# Fitting a minibinder to aprataxin

The target is an aprataxin zinc finger domain-containing protein (C2HE/C2H2/C2HC type) from the yeast family Saccharomycetaceae. Its binding site combines a patch of aromatic and other nonpolar side chains with several positively charged ones.

Target sequence, possibly one domain of the protein: MSWKFALEPYIKNPGGFESDEVIFYDDKVVIIRDKFAKSVCHLLVLIRDPQLTRQHPTTALTLKVQNDLDQYIDRAQDYAYKDFTSRYKPLKLDPFFGSDDEFNDKYSFIDSFIQVGVHSVPSMANLHIHVMTKDLNSDRLKNKKHYNSFTTDFFVNWDKLPLDQVPDPKATEEQYLKNHDLICQYCSQNFSNKFAKLRQHLTQEFDQHFRAV

Starting binder, 72 residues: MFFDDEEVIRQLREYIKNGENEKALELLDKVGDDPDAGEEILEELVKIYKENAKDPEATEEFVAEIQLDWAV

The two are predicted to dock like this:
């Protein structure tokens, strides 16, 4: 149970953390780098409001709450764009970009390569919104469930929120995490449940698509 | 590749007994292809570390970090 509240310290005392952990905070929101980042840039937007932080994200993120959070989501997306593009240039554009101009334009980059959303069945108790690059190139991507949690409808995109009701945890995990085949986002190759092969393949795809600056 | 749970548990106990935490975590990585086996192995790893704790608070923090690293 203690690990389920690992985000609570950030909400209570964000000023007690280094700037490379907590990239922004005010009285309503904390934005952090995910300590267990699953992609090149993986941020969490945390709501400080005690009425919301323990609520299920799929229903608590009403249109009103989303409107109140828009400025913070914009800030996180801007940070992720700058973070990624300061480190990488494109070598191969598809499937994410139609041109170099799309990579170099912040709003096109955000639209194509940054995802914003929540998990249908979050592991940690405090409400957190993922803002992350879609590369999934990280040593912290450890298993099939990690990959499927960001590449299937287990990840509820910001524009699909709120849901009418909280998803059933067991059915949702079985459908999207366990029983969904591993499908590469770059090339659509089906890896079934062979995560070790997919993981190696993702590294190869990343290196073919991007170069370090 | 599927692993026999009994052999994996034996190997985990050996690695933890010898202080080879990186090898224990690498073994978990190998069972990542089978989500059910991975969850069972993680539960047993947590149990073994807690049973052998000389510093319960430090062990709890270490175990929590492993659980977070493996969590969805």
């Amino acid at each position: 149970m203690s690990w389920k509240f690992a985000l609570e310290p950030y909400i209570k005392n964000p000023g007690g953390f280094e700037s490379d952990e907590v990239i922004f905070y005010d009285d309503k929101v904390v934005i952090i780098r995910d300590k267990f980042a699953k992609s090149v840039c993986h941020l969490l937007v945390l709501i400080r409001d005690p009425q919301l932080t323990r609520q299920h994200p799929t229903t608590a993120l009403t249109l009103k709450v989303q409107n109140d959070l828009d400025q913070y989501i914009d800030r996180a997306q801007d940070y992720a764009y700058k973070d990624f593009t300061s480190r990488y240039k494109p070598l191969k554009l598809d499937p994410f970009f139609g041109s170099d101009d799309e990579f170099n334009d912040k709003y096109s980059f955000i639209d194509s390569f940054i995802q914003v959303g929540v998990h249908s069945v979050p592991s940690m108790a405090n409400l957190h919104i993922h803002v992350m690059t879609k590369d999934l190139n990280s040593d912290r991507l450890k298993n099939k469930k990690h990959y499927n949690s960001f590449t299937t409808d287990f990840f509820v995109n910001w524009d699909k929120l709120p849901l009418d009701q909280v998803p059933d945890p067991k059915a949702t995990e079985e459908q999207y995490l366990k029983n969904h085949d591993l499908i590469c986002q770059y090339c659509s190759q089906n890896f079934s449940n062979k995560f070790a092969k997919l993981r190696q393949h993702l590294t190869q795809e990343f290196d073919q698509h991007f170069r370090a600056v | 590749m599927f692993f026999d749970d009994e052999e994996v548990i034996r190997q985990l106990r050996e690695y933890i007994k010898n202080g080879e935490n990186e090898k224990a975590l690498e073994l978990l990585d190998k069972v990542g292809d089978d989500p059910d086996a991975g969850e069972e192995i993680l539960e047993e790893l947590v149990k073994i570390y807690k049973e052998n704790a000389k510093d319960p608070e430090a062990t709890e923090e270490f175990v929590a970090e492993i659980q977070l690293d493996w969590a969805v």

The binder's fourth helix and short tail lie against target W3, F36, M124 and H146, while its acidic residues pair with target K35, R140, K142, K145 and K178. Every structure and binding effect described here is computed, and none is measured. Each mutant is built on the best design so far and compared with it.

## The binder's tail

Is the V72->S mutant predicted to be the better binder? No, it is predicted to be worse. The binder's terminal valine rests against target K145, F154 and L177, and its backbone hydrogen-bonds to target S123. With serine, the binder cannot be placed reliably. A small polar side chain is plausibly a poor match for that nonpolar contact.

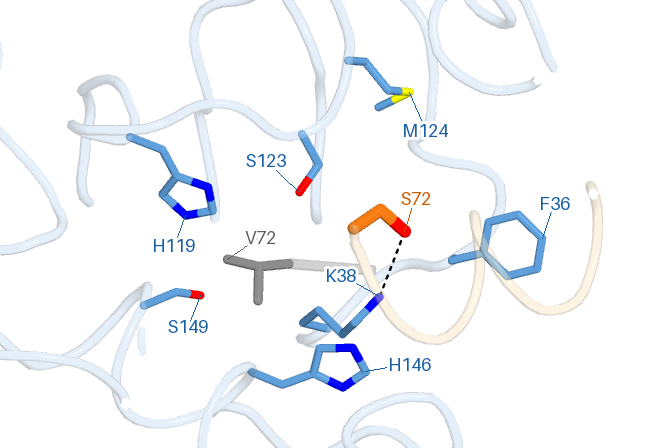
V72->S near target S123, M124 and H146, with the old side chain in gray, the new one in orange and target residues in blue. These views use one predicted model apiece and draw its polar contacts as dashes; the text goes by what most predictions agree on, which may be fewer bonds.

Are F2->I, E65->Q and A71->L together beneficial, detrimental or neutral? Detrimental, by prediction, so the starting design stays. Binder F2 has no lasting target contact, E65 forms a salt bridge with target K35, and A71 sits against target W3. The mutant's placement is uncertain. Lost charge or a crowded tail could be responsible, but the effects cannot be separated.

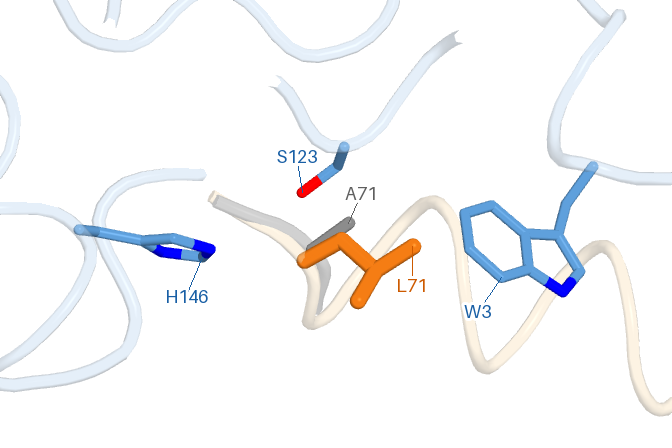
A71->L beside target W3, S123 and H146.

## Helices 3 and 4

In what direction, if any, does E40->V move binding? Predicted binding moves sharply upward, and this becomes the best design so far. Neither side chain at this helix 3 position steadily touches the target. Elsewhere, binder D33 gains contact with target N143, giving up target K194 and hydrogen bonds to the backbone of target F195 and A196. The benefit may be indirect, through how the binder's loop sits.

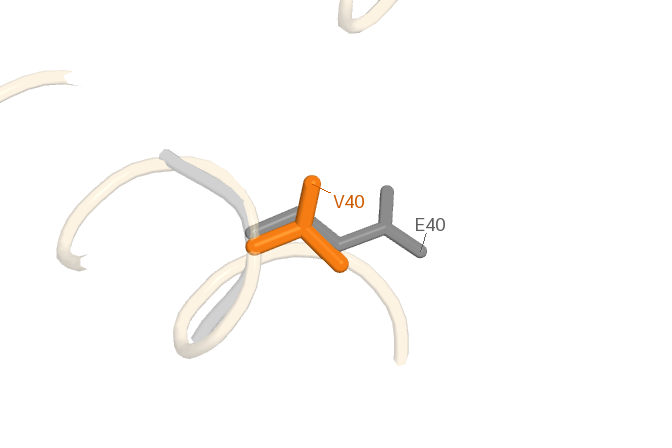
E40->V, with no target residue close enough to draw.

What do L68->V and D69->E do to complex formation? They are predicted to favour it, and both are carried forward with V40. In helix 4, the smaller valine keeps target W3, F36 and M124 but loses target A6. Glutamate preserves the salt bridges to target R140 and K142 and still lies against target F36. A compact nonpolar residue beside a longer acid may fit more comfortably, though neither can be credited alone.

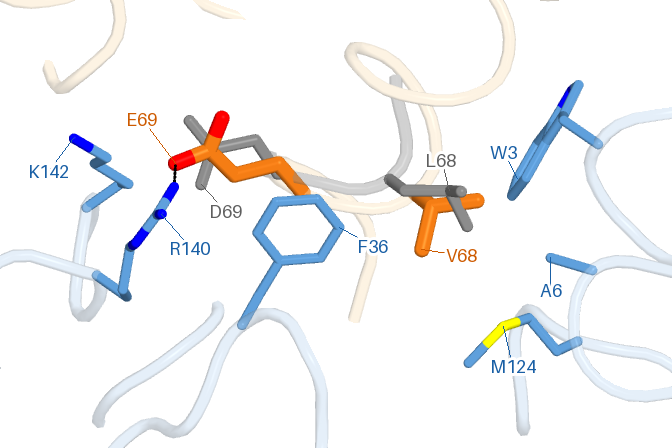
L68->V and D69->E among target W3, A6, F36, M124, R140 and K142.

Say we put Y49->K into the binder: gain, loss or no real change? A large predicted loss. Neither residue at this helix 3 position has a steady target contact. Yet binder D33 trades target N143 for A196, binder A64 leaves target W3, and binder E69 loses its salt bridge to target K142. Replacing an aromatic ring with a charge may disturb the binder's own packing.

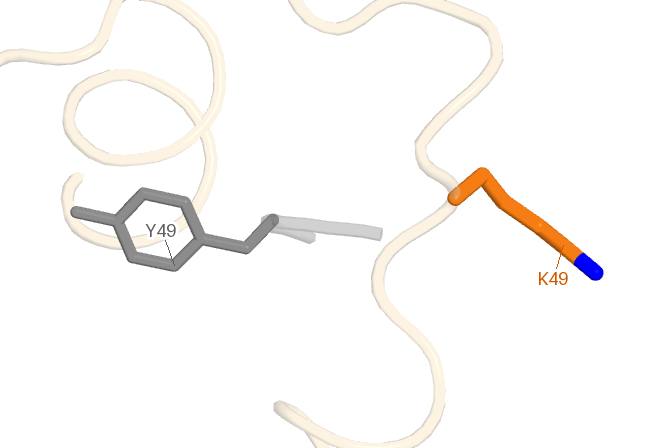
Y49->K, with the old binder laid onto the new pose and no target residue near enough to draw.

## Binder position 64 and the supporting scaffold

Is a mutant with R10->D, V46->I and A64->M predicted to bind better? No, far worse. Binder positions 10 and 46 make no steady target contact before or after, and methionine touches target W3 as alanine does. Binder D33 again trades target N143 for A196. Extra bulk at position 64 might shift the binder, but any of the three could contribute.

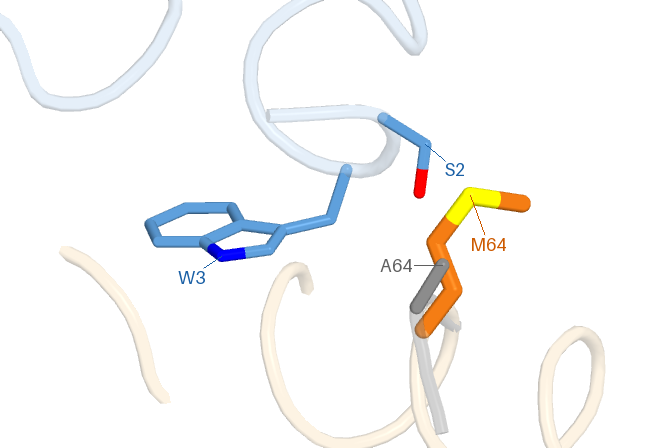
A64->M beside target S2 and W3.

Does pairing A53->G with A64->M help, harm or do neither? It is predicted to do considerable harm. Binder loop position 53 stays off the target, and position 64 stays on target W3. Binder D33 loses target N143 and hydrogen-bonds to the backbone of target A196, while binder D36 pairs with target K178. Additional polar contacts evidently need not mean a better design.

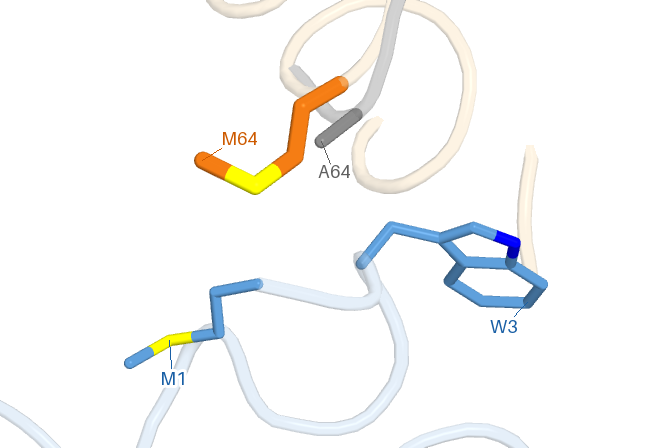
A64->M beside target M1 and W3.

Which way does A53->G alone move binding? Steeply downward, in the prediction. The position still has no steady target contact, yet binder D33 again moves from target N143 to A196, and binder D36 pairs with target K178. Glycine is therefore enough for a large setback without M64, perhaps because it loosens a loop that positions the helices.

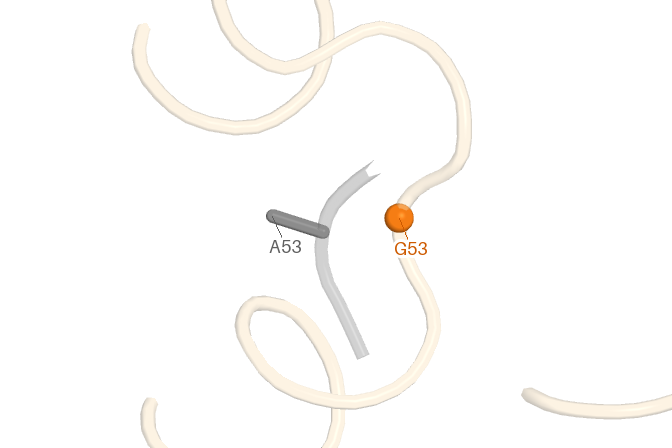
A53->G, with no target residue close enough to draw.

How does complex formation respond to E6->M with A64->M? It is predicted to be disfavoured. Binder position 6, in helix 1, has no steady target partner either way, and position 64 keeps target W3. The contacts do not explain this decline.

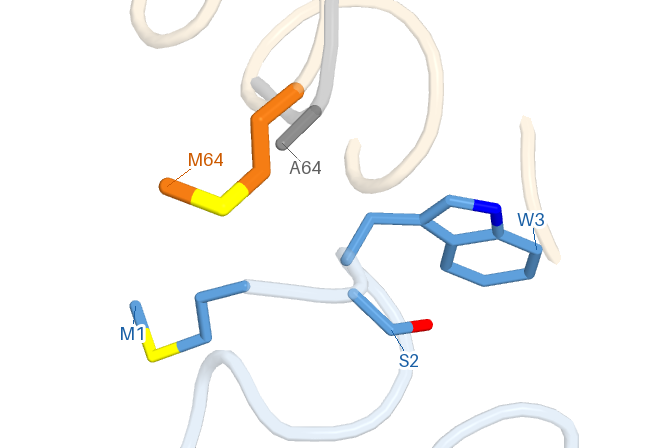
A64->M near target M1, S2 and W3.

## Around the charged and aromatic patches

Suppose the binder carries E69->L: does binding gain, lose or hold? No real change is predicted, and glutamate stays. Leucine gives up the salt bridges to target R140 and K142 but lies against both residues and target F36. Arginine and lysine have long hydrocarbon stems, so nonpolar contact may make up for the lost charge pairing.

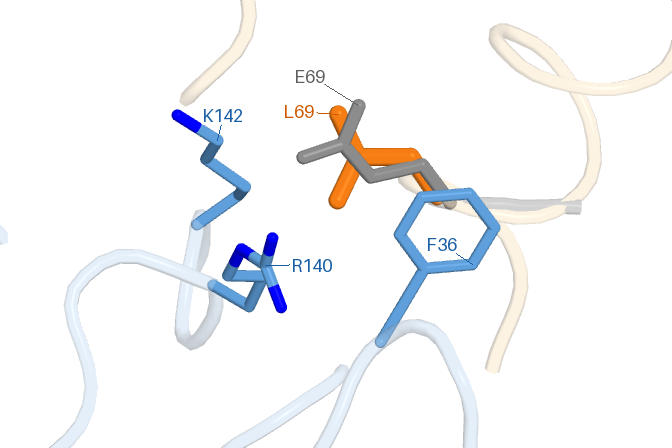
E69->L against target F36, R140 and K142.

Do E6->M, R13->Y and A64->M make a better binder? No, the prediction is much worse. Neither helix 1 position steadily meets the target, and position 64 still touches target W3. Binder P35 and D36 pick up target K145 and K178 respectively, while binder D33 loses target N143. The drop exceeds that for E6->M and A64->M alone, suggesting that tyrosine adds a cost in this combination.

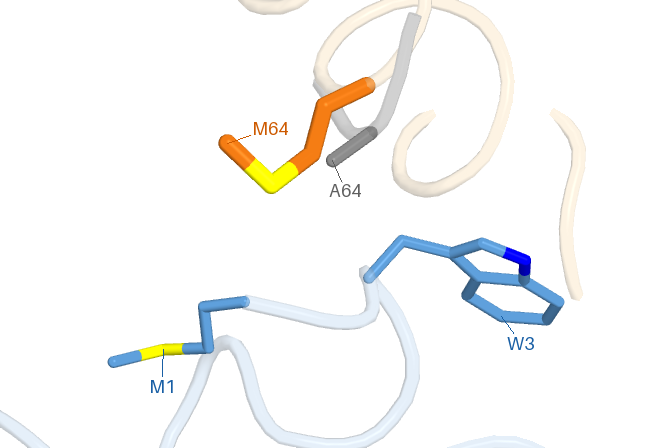
A64->M next to target M1 and W3.

Is the combination of D33->L, E60->A and A64->G beneficial, detrimental or neutral? It is predicted to be strongly detrimental. Binder D33 rests against target N143 and F195, whereas leucine only grazes target K142 and F195. Binder position 60 loses a faint contact with target S2, and glycine hardly reaches target W3. Binder P35 gains target K144, but thinner contact at several places may outweigh that.

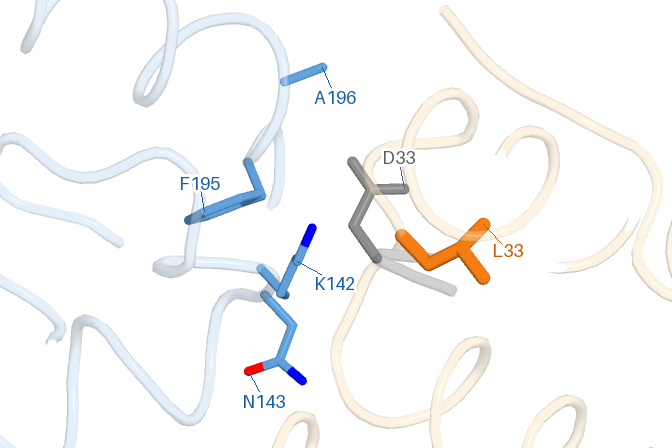
D33->L near target K142, N143, F195 and A196.

Where does D33->S take binding? Predicted binding stays about level, and aspartate is retained. Serine loses target F195 but keeps target N143. A negative charge thus seems dispensable in this loop position, where a small polar residue can serve.

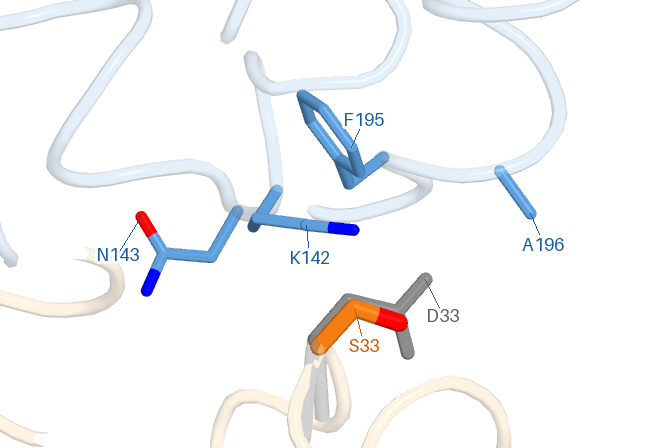
D33->S near target K142, N143, F195 and A196.

What does E65->W mean for complex formation? It is predicted to be heavily disfavoured. This helix 4 position exchanges its salt bridge to target K35 for contact with target F36, and binder D33 loses target N143. The new aromatic contact apparently cannot offset the missing charge, the added bulk, or both.

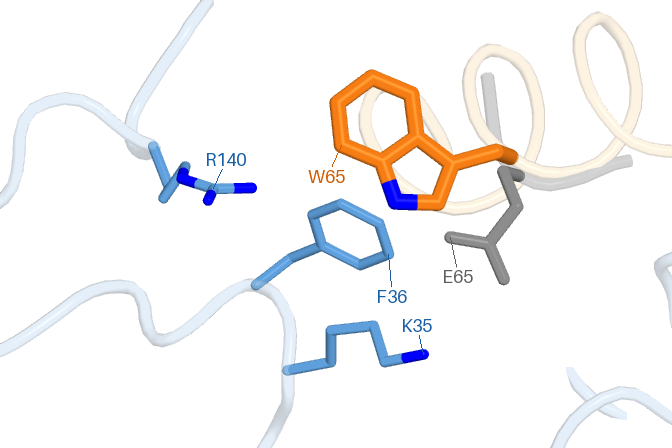
E65->W beside target K35, F36 and R140.

Say we introduce D29->Y, E65->Y and E69->Q: gain, loss or neither? A large loss is expected. Binder D29, in helix 2, ordinarily pairs with target K142, binder E65 with target K35, and binder E69 with target R140 and K142. The mutant has no dependable bound arrangement. Removing three acids that face a positive surface is a plausible cause, even though the charge at 69 alone is replaceable.

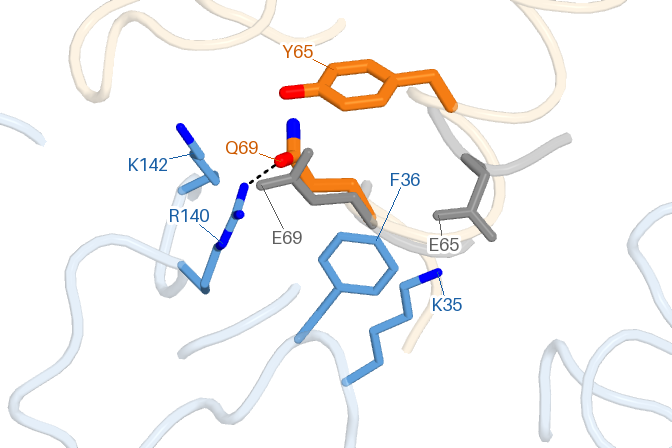
E65->Y and E69->Q near target K35, F36, R140 and K142.

## The two ends of the binder

Is A71->V predicted to improve binding? No, it is predicted to weaken it greatly. Valine keeps this tail position's contact with target W3 and its backbone hydrogen bond to target H146, and also reaches target S123. Binder W70 gains a backbone hydrogen bond with target N143. These contacts do not account for the loss, though a branched side chain might strain a snug fit.

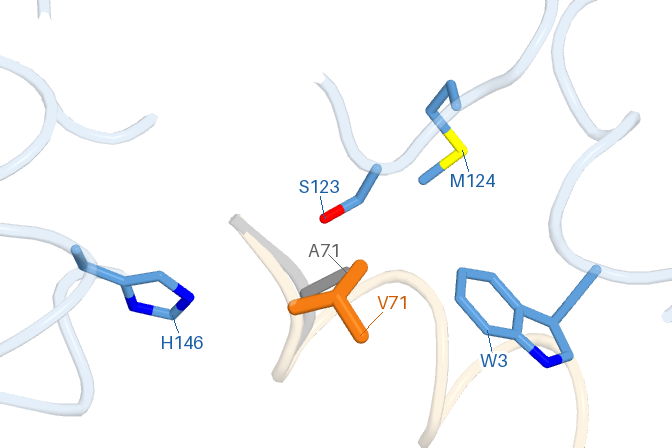
A71->V among target W3, S123, M124 and H146.

Are F2->N, D5->I and R10->D helpful, harmful or neutral as a set? Helpful, according to the prediction, and all three join the best design so far. These positions in the binder's opening loop and helix 1 have no steady target contact before or after, so the interface offers no explanation and none can be singled out. R10->D also appears in an earlier, much poorer mutant, which shows how little a combination says about one member.

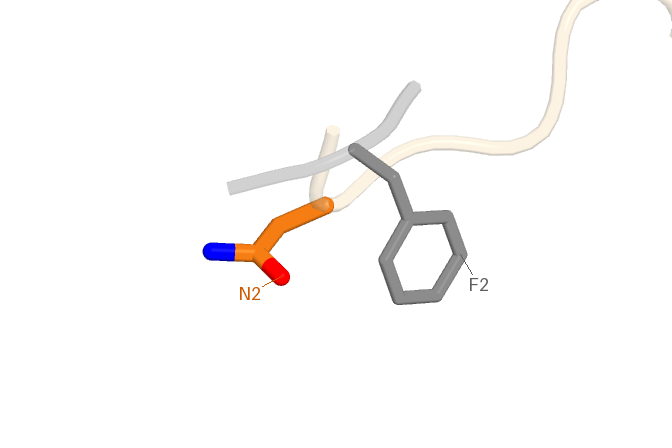
F2->N, with no target residue close enough to draw.

In what direction does R13->Y alone move binding? It is predicted to stay put, and arginine remains. Neither residue at this helix 1 position has a lasting target contact. Tyrosine's apparent cost alongside E6->M and A64->M may therefore depend on the surrounding sequence.

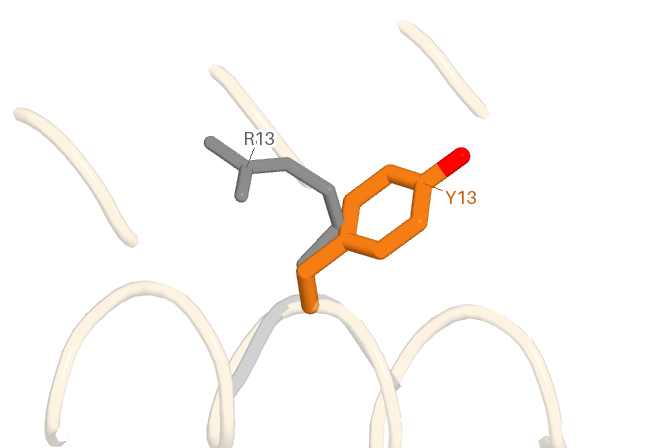
R13->Y, with no target residue close enough to draw.

## The whole interface

The best design overall carries F2->N, D5->I, R10->D, E40->V, L68->V and D69->E, and is predicted to bind far better than the starting one, with a confidently modelled interface.

Final sequence: MNFDIEEVIDQLREYIKNGENEKALELLDKVGDDPDAGEVILEELVKIYKENAKDPEATEEFVAEIQVEWAV

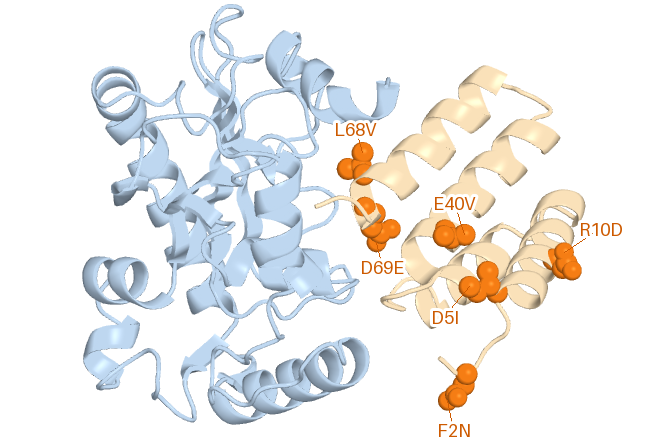
The final complex, with the target in pale blue, the binder in pale orange and side chains that differ from the start as orange spheres.

Against this target, helix 4 and the tail carry most of the interface. The predictions favour compact nonpolar side chains there: binder A64 and A71 against target W3, binder V68 against target W3, F36 and M124, and binder V72 against target K145, F154 and L177. Backbone hydrogen bonds tie this stretch to target H146 and S123.

They also favour keeping acids opposite the target's lysines, most clearly binder E65 at target K35. Binder D29 and E39 pair with target K142 and K145, though neither is tested alone. Binder position 69 accepts glutamate or leucine, and position 33 accepts aspartate or serine. Many large predicted losses coincide with position 33 leaving target N143, without proving that this causes them.

Away from the interface, the predictions favour binder V40, Y49 and A53. They argue against lysine at 49 and glycine at 53 and, at the interface, against tryptophan at 65, valine at 71 and serine at 72. Methionine at 64 is also suspect, although it only ever appears with other substitutions.